# Reading a nanobody interface, mutation by mutation

The target was a plasmid stabilization system protein from Actinomycetes. The site addressed here combined a strand near its N terminus with a neighboring helical surface. The binder was a nanobody, a single antibody domain with three binding loops called CDR1, CDR2 and CDR3. All structures and binding outcomes below came from computer predictions, and none was measured.

Target sequence: MNYRIIWDDPAINAAARFLKDDPEGLQQVFAAVDLLAVDPRPIGTAEYGSPDLRRMHVGFYRVMYEITESTVTIMVMHLGRTG

Starting nanobody sequence: DVQLVESGGGLVQAGGSLRVSCAASGRTFSIYAMGWFRQAPGKEREFVAAIKWYTGSTYYADSVKGRFTISRDSAKNTVYLQMNSLKPEDTAVYYCAAELLTRYGDVDNPEDYDYWGQGTQVTVSS

The predicted pose of the binder on its target:
Amino acid sequence: MNYRIIWDDPAINAAARFLKDDPEGLQQVFAAVDLLAVDPRPIGTAEYGSPDLRRMHVGFYRVMYEITESTVTIMVMHLGRTG
Amino acid sequence: DVQLVESGGGLVQAGGSLRVSCAASGRTFSIYAMGWFRQAPGKEREFVAAIKWYTGSTYYADSVKGRFTISRDSAKNTVYLQMNSLKPEDTAVYYCAAELLTRYGDVDNPEDYDYWGQGTQVTVSS
């Protein structure tokens, strides 16, 4: 694992809410976020203003995250869901 | 805050089996992974096994692969370590630990675990 991952409090709280009615979907989100630790800019993610501020789609979920190369960290800033 | 309580340790003969448990309470929704580490007298704490909380992916130290099984009961916020074919070299205090979403990295690195149980003694006699 090349990067450590930090979930910001709003993203943790969103995940906790979504787990109540879609635990299987959140499993997919957690698995996809873990892969960012070895491949922080995977094919299919989009830049959101810079190459370090990115959006990833996992099923019905959108994950907004930021790469900080100086600390070798990924911060999950936002988790949203269509619906 | 997360609180961890181990149980199930004891004395067992070589070749025997034992199951240890770790019950988590508090802010358990923040758990990324639960791990088991062990420490024998005069030795450093070493990784034994871990399970990612939400995906169920499991990880084992080479020294225990095929003999130990980690599992979870998410309804009870509890992790189990089933230890089979026990050897005297498995004698140690076994610690449960939790790694949180607030900062996580490798599941086999004790420095990435924020909360630790008190430990439970496992003794394997020849």
């Amino acid at each position: 694992m090349n990067y450590r991952i930090i979930w910001d409090d709003p993203a943790i709280n969103a995940a906790a809410r979504f787990l109540k009615d879609d635990p299987e979907g959140l499993q997919q989100v957690f698995a996809a976020v873990d892969l960012l630790a070895v491949d922080p800019r995977p094919i299919g993610t989009a830049e959101y203003g810079s190459p370090d501020l990115r959006r990833m789609h996992v099923g019905f979920y959108r994950v907004m995250y930021e790469i900080t190369e100086s600390t070798v960290t990924i911060m999950v800033m936002h988790l949203g869901r269509t619906g | 805050d997360v609180q961890l309580v181990e149980s199930g340790g004891g004395l067992v003969q070589a070749g025997g089996s034992l199951r240890v448990s770790c019950a988590a309470s508090g802010r358990t929704f923040s758990i990324y992974a639960m791990g088991w580490f062990r420490q024998a007298p005069g030795k450093e704490r070493e990784f034994v096994a871990a399970i990612k909380w939400y995906t169920g992916s499991t990880y084992y130290a080479d020294s225990v692969k095929g003999r130990f099984t980690i599992s979870r009961d998410s309804a009870k916020n509890t992790v189990y370590l089933q230890m089979n074919s026990l050897k005297p070299e498995d004698t140690a205090v076994y610690y449960c630990a939790a790694e949180l979403l607030t900062r996580y990295g490798d599941v086999d690195n004790p420095e990435d675990y924020d909360y630790w149980g008190q430990g439970t003694q496992v003794t394997v006699s020849s």

Residues are numbered sequentially along each chain, without a special antibody scheme.

In the starting model, the nanobody's F29 lay against the target's I12 and A16, and its Y54 against the target's L19 and F30. The nanobody's Y32, K52 and Y104 all made polar contacts with the target's D34. CDR3 ran alongside the target's strand, from R4 to W7. Each candidate was made from the best design so far and compared with it.

## The periphery and the helical face

The first candidate changed D to S at position 106, in CDR3, and was predicted to be harmless, with essentially no change in binding. The aspartate had only grazed the target's M1, and the serine made no consistent contact. A side chain so far toward the edge probably contributed little either way. The starting design was retained.

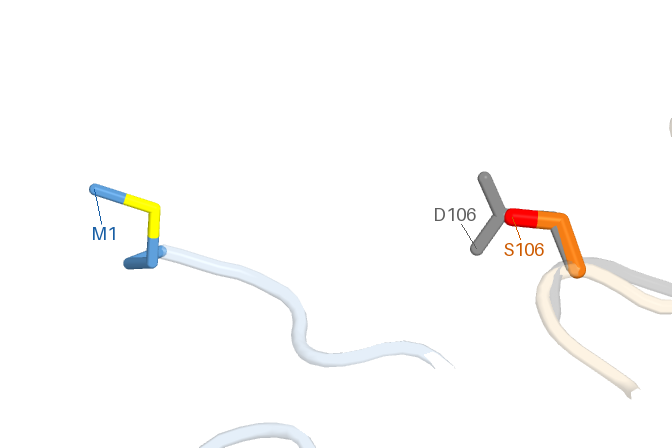
D to S at position 106 is shown near the target's M1, with the old side chain in gray, the new one in orange and target residues in blue. Dashes in these pictures mark polar contacts in a single prediction; the description keeps to bonds found in a majority of the models.

Changing Y to F at position 32, in CDR1, gave a candidate expected to be a much weaker binder. The tyrosine had rested against the target's D34 and formed a hydrogen bond with it. Phenylalanine keeps the ring but lacks the hydroxyl, and with it the complex could no longer be modelled reliably. This suggested that the hydroxyl helped to locate the nanobody on the target. The mutation was dropped.

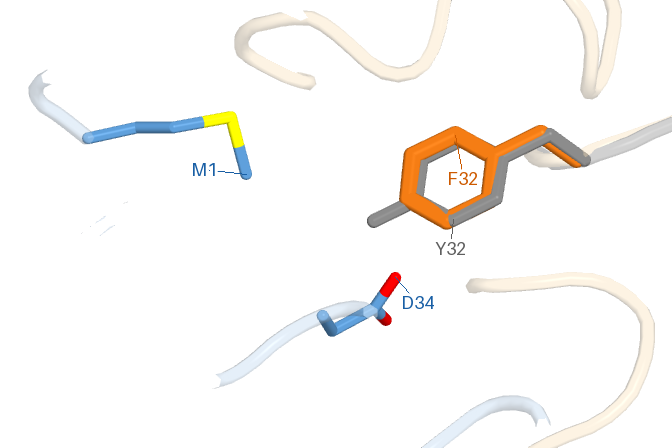
Y to F at position 32 is shown with the target's M1 and D34, with the variant laid onto the earlier design's pose.

The same substitution, Y to F, at position 54 in CDR2 was computed to be favorable. Both rings lay against the target's L19 and F30, and both residues kept a backbone hydrogen bond with the target's Q27, so the contacts alone did not explain the gain. A hydroxyl is costly to bury without a partner, and this nonpolar patch may simply have suited a plain ring better. This candidate became the best design so far.

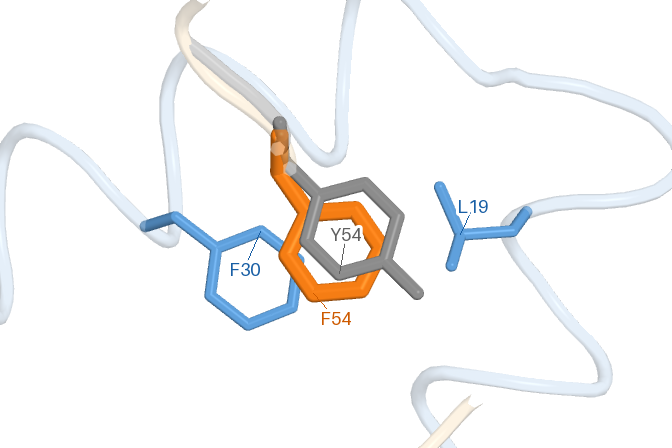
Y to F at position 54 is shown with the target's L19 and F30.

With F to T at position 29, in CDR1, the nanobody was predicted to bind more weakly. The phenylalanine had covered the target's I12 and A16, whereas the smaller, more polar threonine only brushed I12. The likely cause was that hydrophobic contact had been given up with nothing in exchange. F29 stayed for the next candidate.

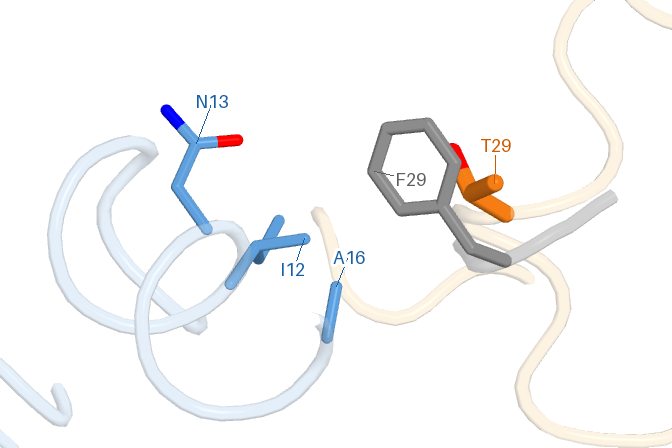
F to T at position 29 is shown with the target's I12, N13 and A16.

A mutation of F to W at position 54 was predicted to be very harmful. Like phenylalanine, tryptophan touched the target's L19 and F30 and kept the backbone hydrogen bond with Q27, so no missing contact accounted for the result. Perhaps the larger double ring fitted the patch poorly. F54 was kept.

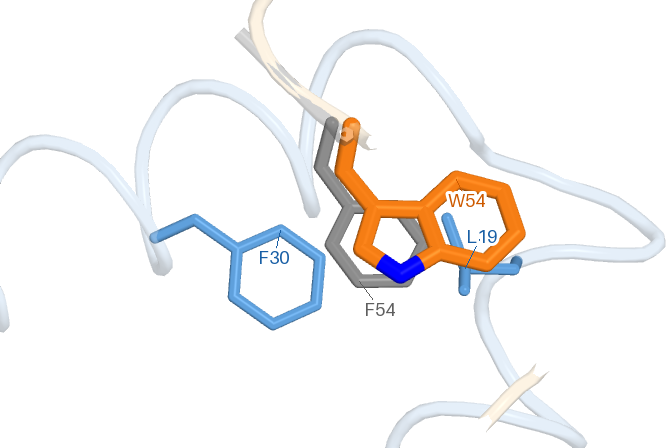
F to W at position 54 is shown with the target's L19 and F30.

## Around the target's D34 and R4

The next candidate combined Y to H at position 32 with T to S at position 102, in CDR3, and was expected to be a far weaker binder. The shorter histidine hardly reached the target's D34, and the hydrogen bond was lost. Serine, like threonine before it, made only glancing contacts around the target's strand and I12. Elsewhere, the nanobody's K52 and T55 settled against the target's D34 and F30, respectively, but its Y104 lost both its packing and its hydrogen bond with the target's W7.

The result was consistent with a need for tyrosine at position 32, although the two mutations could not be separated. Neither was carried forward.

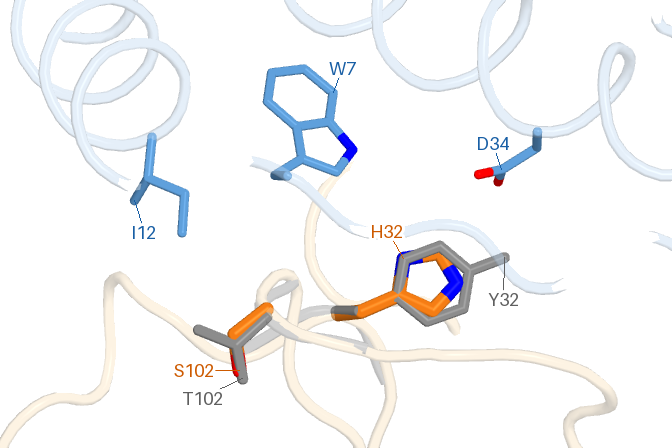
Y to H at position 32 and T to S at position 102 are shown with the target's W7, I12 and D34.

Changing R to Q at position 103, in CDR3, was computed to be strongly unfavorable. The arginine had lain against the target's I6, with its positive charge close to that of the target's R4. Glutamine kept the I6 contact and removed the pairing of like charges, which would ordinarily be expected to help. The contacts therefore offered no explanation, and showed that an apparent repulsion was not reason enough to replace a residue. R103 was retained.

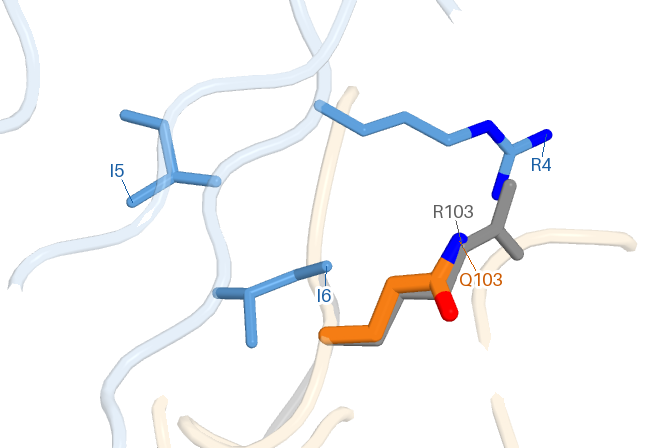
R to Q at position 103 is shown with the target's R4, I5 and I6.

A candidate carrying Y to F at both positions 32 and 104 was predicted to bind much more weakly. Y32 had formed a hydrogen bond with the target's D34. Y104, in CDR3, had paired backbone to backbone with the target's I5, packed against I5 and W7, and formed hydrogen bonds with W7 and D34. Without the two hydroxyls, no dependable binding arrangement emerged. Since the mutation at position 32 had done this by itself, the pair said little about position 104. Both tyrosines stayed.

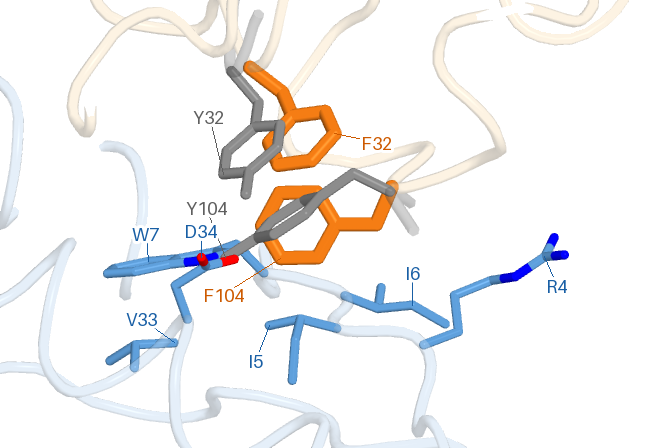
Y to F at positions 32 and 104 is shown with the target's R4, I5, I6, W7, V33 and D34.

The mutation D to L at position 112, in CDR3, was predicted to be highly harmful. The aspartate had formed a salt bridge with the target's R4, whereas leucine scarcely met that residue. The nanobody's R103 also came away from the target's I6. Leucine appeared to have surrendered a charge pair without offering a substantial contact in its place, and it was not adopted.

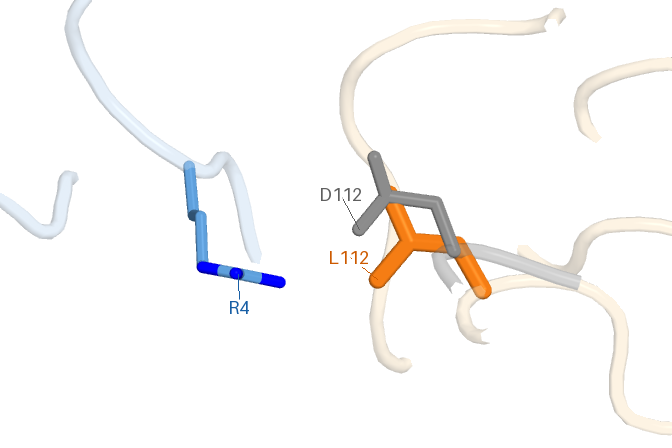
D to L at position 112 is shown with the target's R4.

## The helices and the adjoining strand

Together, F to P at position 29 and T to I at position 55, in CDR2, gave a candidate expected to be a stronger binder. The proline had no lasting contact with the target, so the phenylalanine's packing against I12 and A16 was gone. At position 55, threonine had merely skimmed the target's Q27, F30 and A31, but isoleucine sat firmly against F30 and A31.

The new hydrophobic contact may have outweighed the lost one, or proline may have steadied CDR1 by restricting its backbone. Neither mutation was tested alone, so the credit belonged to the pair. Both were carried into the new best design so far.

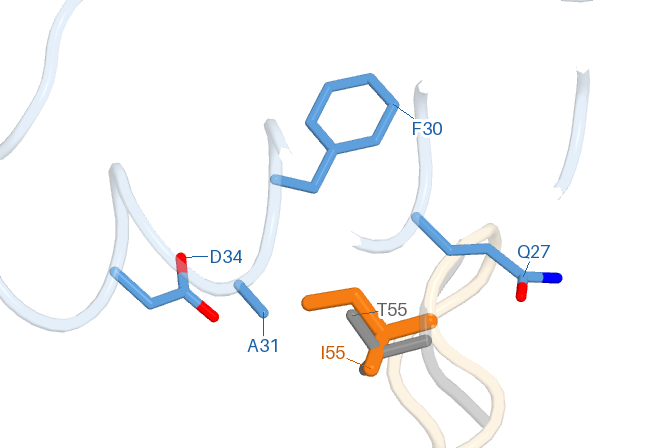
T to I at position 55 is shown with the target's Q27, F30, A31 and D34.

Combining Y to W at position 32 with K to R at position 52, in CDR2, was computed to be very unfavorable. The original residues had both engaged the target's D34, the tyrosine through a hydrogen bond and the lysine through a salt bridge. The candidate could not be placed on the target with confidence. Although tryptophan can donate a hydrogen bond and arginine remains positive, both are bulkier and present their polar groups differently. Either might have upset the fit, and both were discarded.

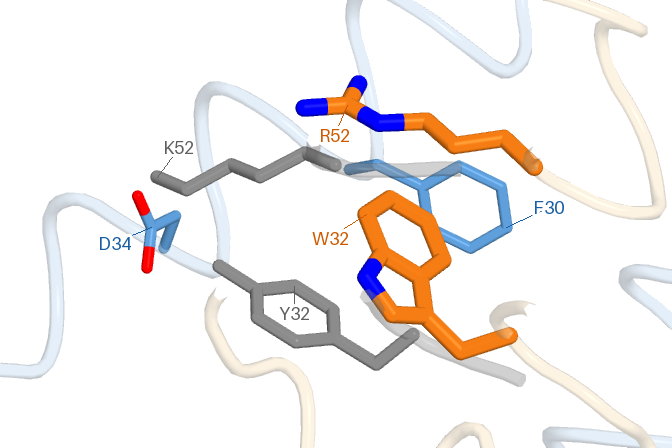
Y to W at position 32 and K to R at position 52 are shown with the target's F30 and D34.

With Y to I at position 104, the nanobody was predicted to bind far more weakly. Isoleucine preserved the backbone hydrogen bond and packing with the target's I5, but lost the tyrosine's packing and hydrogen bond with W7. The nanobody shifted on the target, and its R103 and D112 no longer packed against the target's I6 and R4, respectively. Backbone pairing and a hydrophobic side chain were apparently not enough to hold this part of CDR3 in place. Y104 was kept.

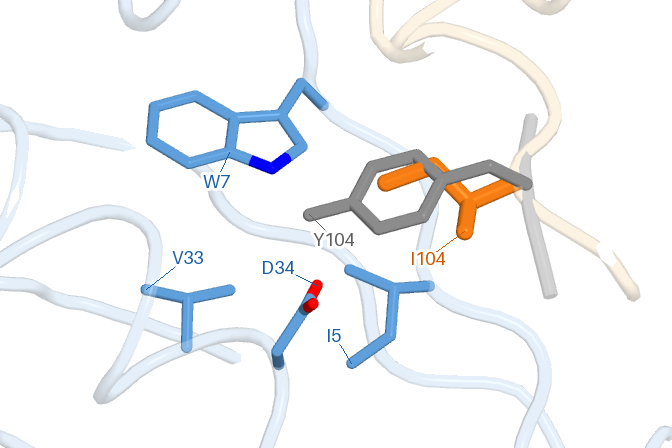
Y to I at position 104 is shown with the target's I5, W7, V33 and D34.

A change of S to I at position 30, in CDR1, was predicted to be helpful. The serine had made only a faint contact with the target's I12, while isoleucine reached across the target's A15, A16 and L19. Alanines leave a shallow, nonpolar surface on a helix, and covering it with a branched hydrocarbon was a plausible source of the gain.

CDR3 adjusted as well. The backbone hydrogen bond with the target's W7 passed from the nanobody's L101 to its T102, which also came to rest against the target's I12. The nanobody's R103 and D112 lost packing against the target's R4, though the D112 salt bridge remained. This candidate became the best design so far.

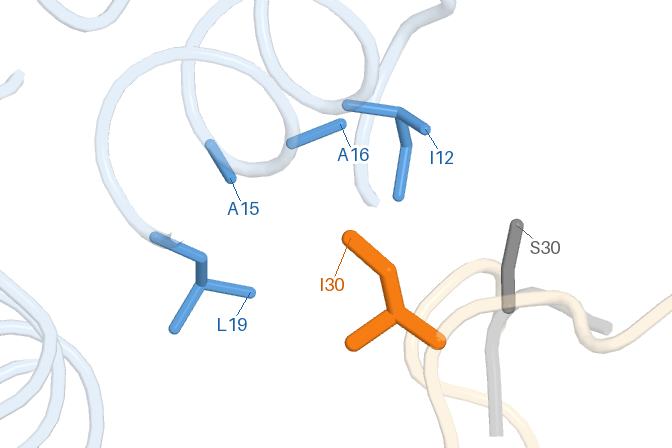
S to I at position 30 is shown with the target's I12, A15, A16 and L19.

## CDR2 and CDR3 side chains

The candidate with K to N at position 52 and I to G at position 55 was expected to be a much weaker binder. The short, neutral asparagine could not reproduce the salt bridge with the target's D34, and glycine had no side chain to cover the target's F30 and A31. The nanobody's Y104 exchanged its contacts with the target's W7 for packing and a hydrogen bond with D34. Its I30 gained contact with the target's I12, and its R103 left the target's I6. The missing charge pair and the missing hydrophobic contact could each have contributed, and neither mutation was kept.

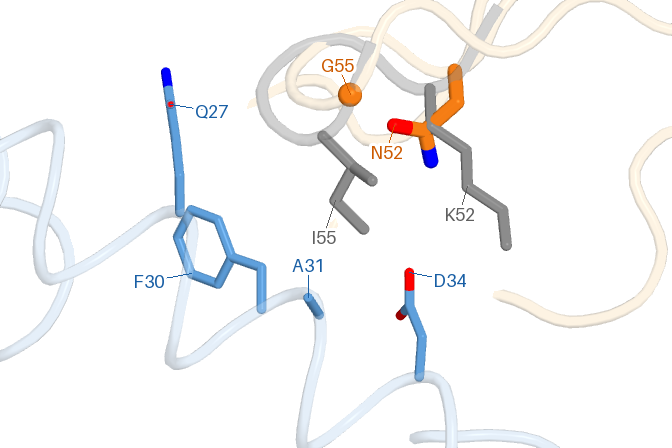
K to N at position 52 and I to G at position 55 are shown with the target's Q27, F30, A31 and D34.

On its own, Y to F at position 104 was computed to be strongly unfavorable. The tyrosine had lain against the target's I5 and W7, with a hydrogen bond to W7 and a backbone one to I5. With phenylalanine, the model of the complex became too uncertain to read. Because only the hydroxyl had been removed, the result implied that an aromatic ring alone was insufficient here. The tyrosine remained.

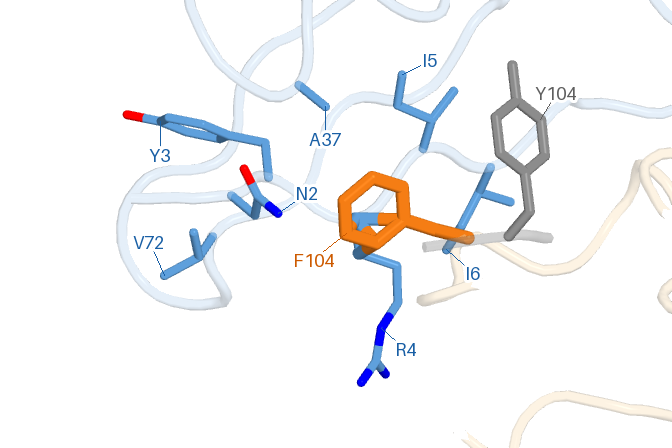
Y to F at position 104 is shown with the target's N2, Y3, R4, I5, I6, A37 and V72.

Changing D to W at position 112 was predicted to be harmless, leaving binding about the same. The salt bridge with the target's R4 gave way to packing between tryptophan and that arginine. The nanobody's R103 moved away from the charge of R4 and lost contact with the target's I6. A broad aromatic ring can interact well with arginine, which may explain why tryptophan made up for the lost salt bridge where leucine, in an earlier design, had not. With no clear gain, D112 was retained.

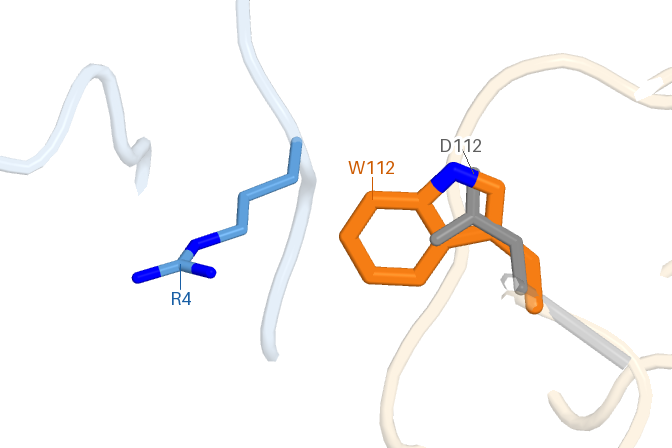
D to W at position 112 is shown with the target's R4.

With Y to R at position 104, the candidate was predicted to bind much more weakly. Arginine kept the backbone hydrogen bond and packing with the target's I5 and formed a salt bridge with D34, but made neither of the tyrosine's contacts with W7. The nanobody's I55 gained contact with the target's D34, while its R103 lost contact with the target's I6. The new charge pair evidently did not replace what the ring and hydroxyl had supplied together, and the mutation was dropped.

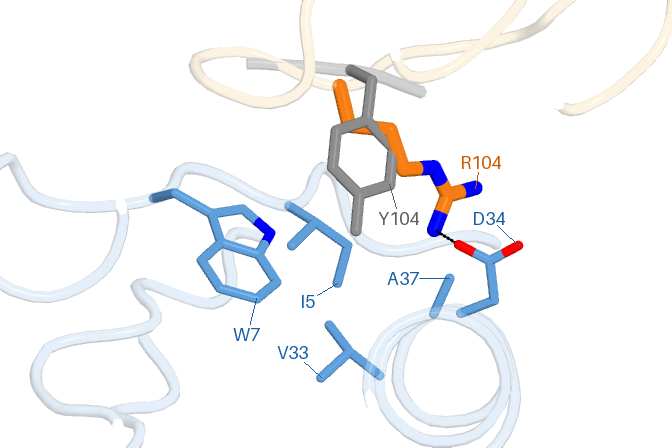
Y to R at position 104 is shown with the target's I5, W7, V33, D34 and A37.

## The interface as a whole

The best design overall carried four mutations: F to P at position 29, S to I at position 30, Y to F at position 54 and T to I at position 55. It was predicted to bind far more tightly than the starting nanobody, and its interface was modelled with confidence.

Final nanobody sequence: DVQLVESGGGLVQAGGSLRVSCAASGRTPIIYAMGWFRQAPGKEREFVAAIKWFIGSTYYADSVKGRFTISRDSAKNTVYLQMNSLKPEDTAVYYCAAELLTRYGDVDNPEDYDYWGQGTQVTVSS

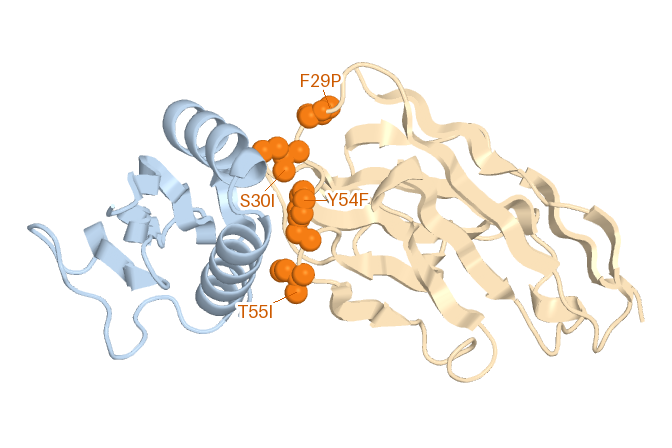
The whole final complex is shown with the target in pale blue, the nanobody in pale orange and the side chains that differ from the start as orange spheres.

On the target's helices, the predictions favored hydrophobic side chains of moderate size. The nanobody's I30 covered A15, A16 and L19, its F54 covered L19 and F30, and its I55, introduced together with P29, covered F30 and A31. At position 54, phenylalanine was preferred to tyrosine, and tryptophan was one to avoid. At position 29, threonine was disfavored.

At the target's D34, the predictions favored keeping the nanobody's Y32 as a hydrogen bond partner and K52 as a counter-charge, although K52 was only ever changed alongside another residue. Along the target's strand, they favored Y104, whose backbone paired with I5 and whose side chain engaged W7. The nanobody's L101 and T102 added packing and a backbone hydrogen bond nearby. Arginine was preferred to glutamine at position 103 despite the neighboring positive charge, and the target's R4 was served by aspartate or tryptophan at position 112, but poorly by leucine.

Above all, the predictions favored adding well-fitted nonpolar contact on the helices while leaving the nanobody's Y32 and Y104 intact, since even the loss of either hydroxyl was computed to be very costly.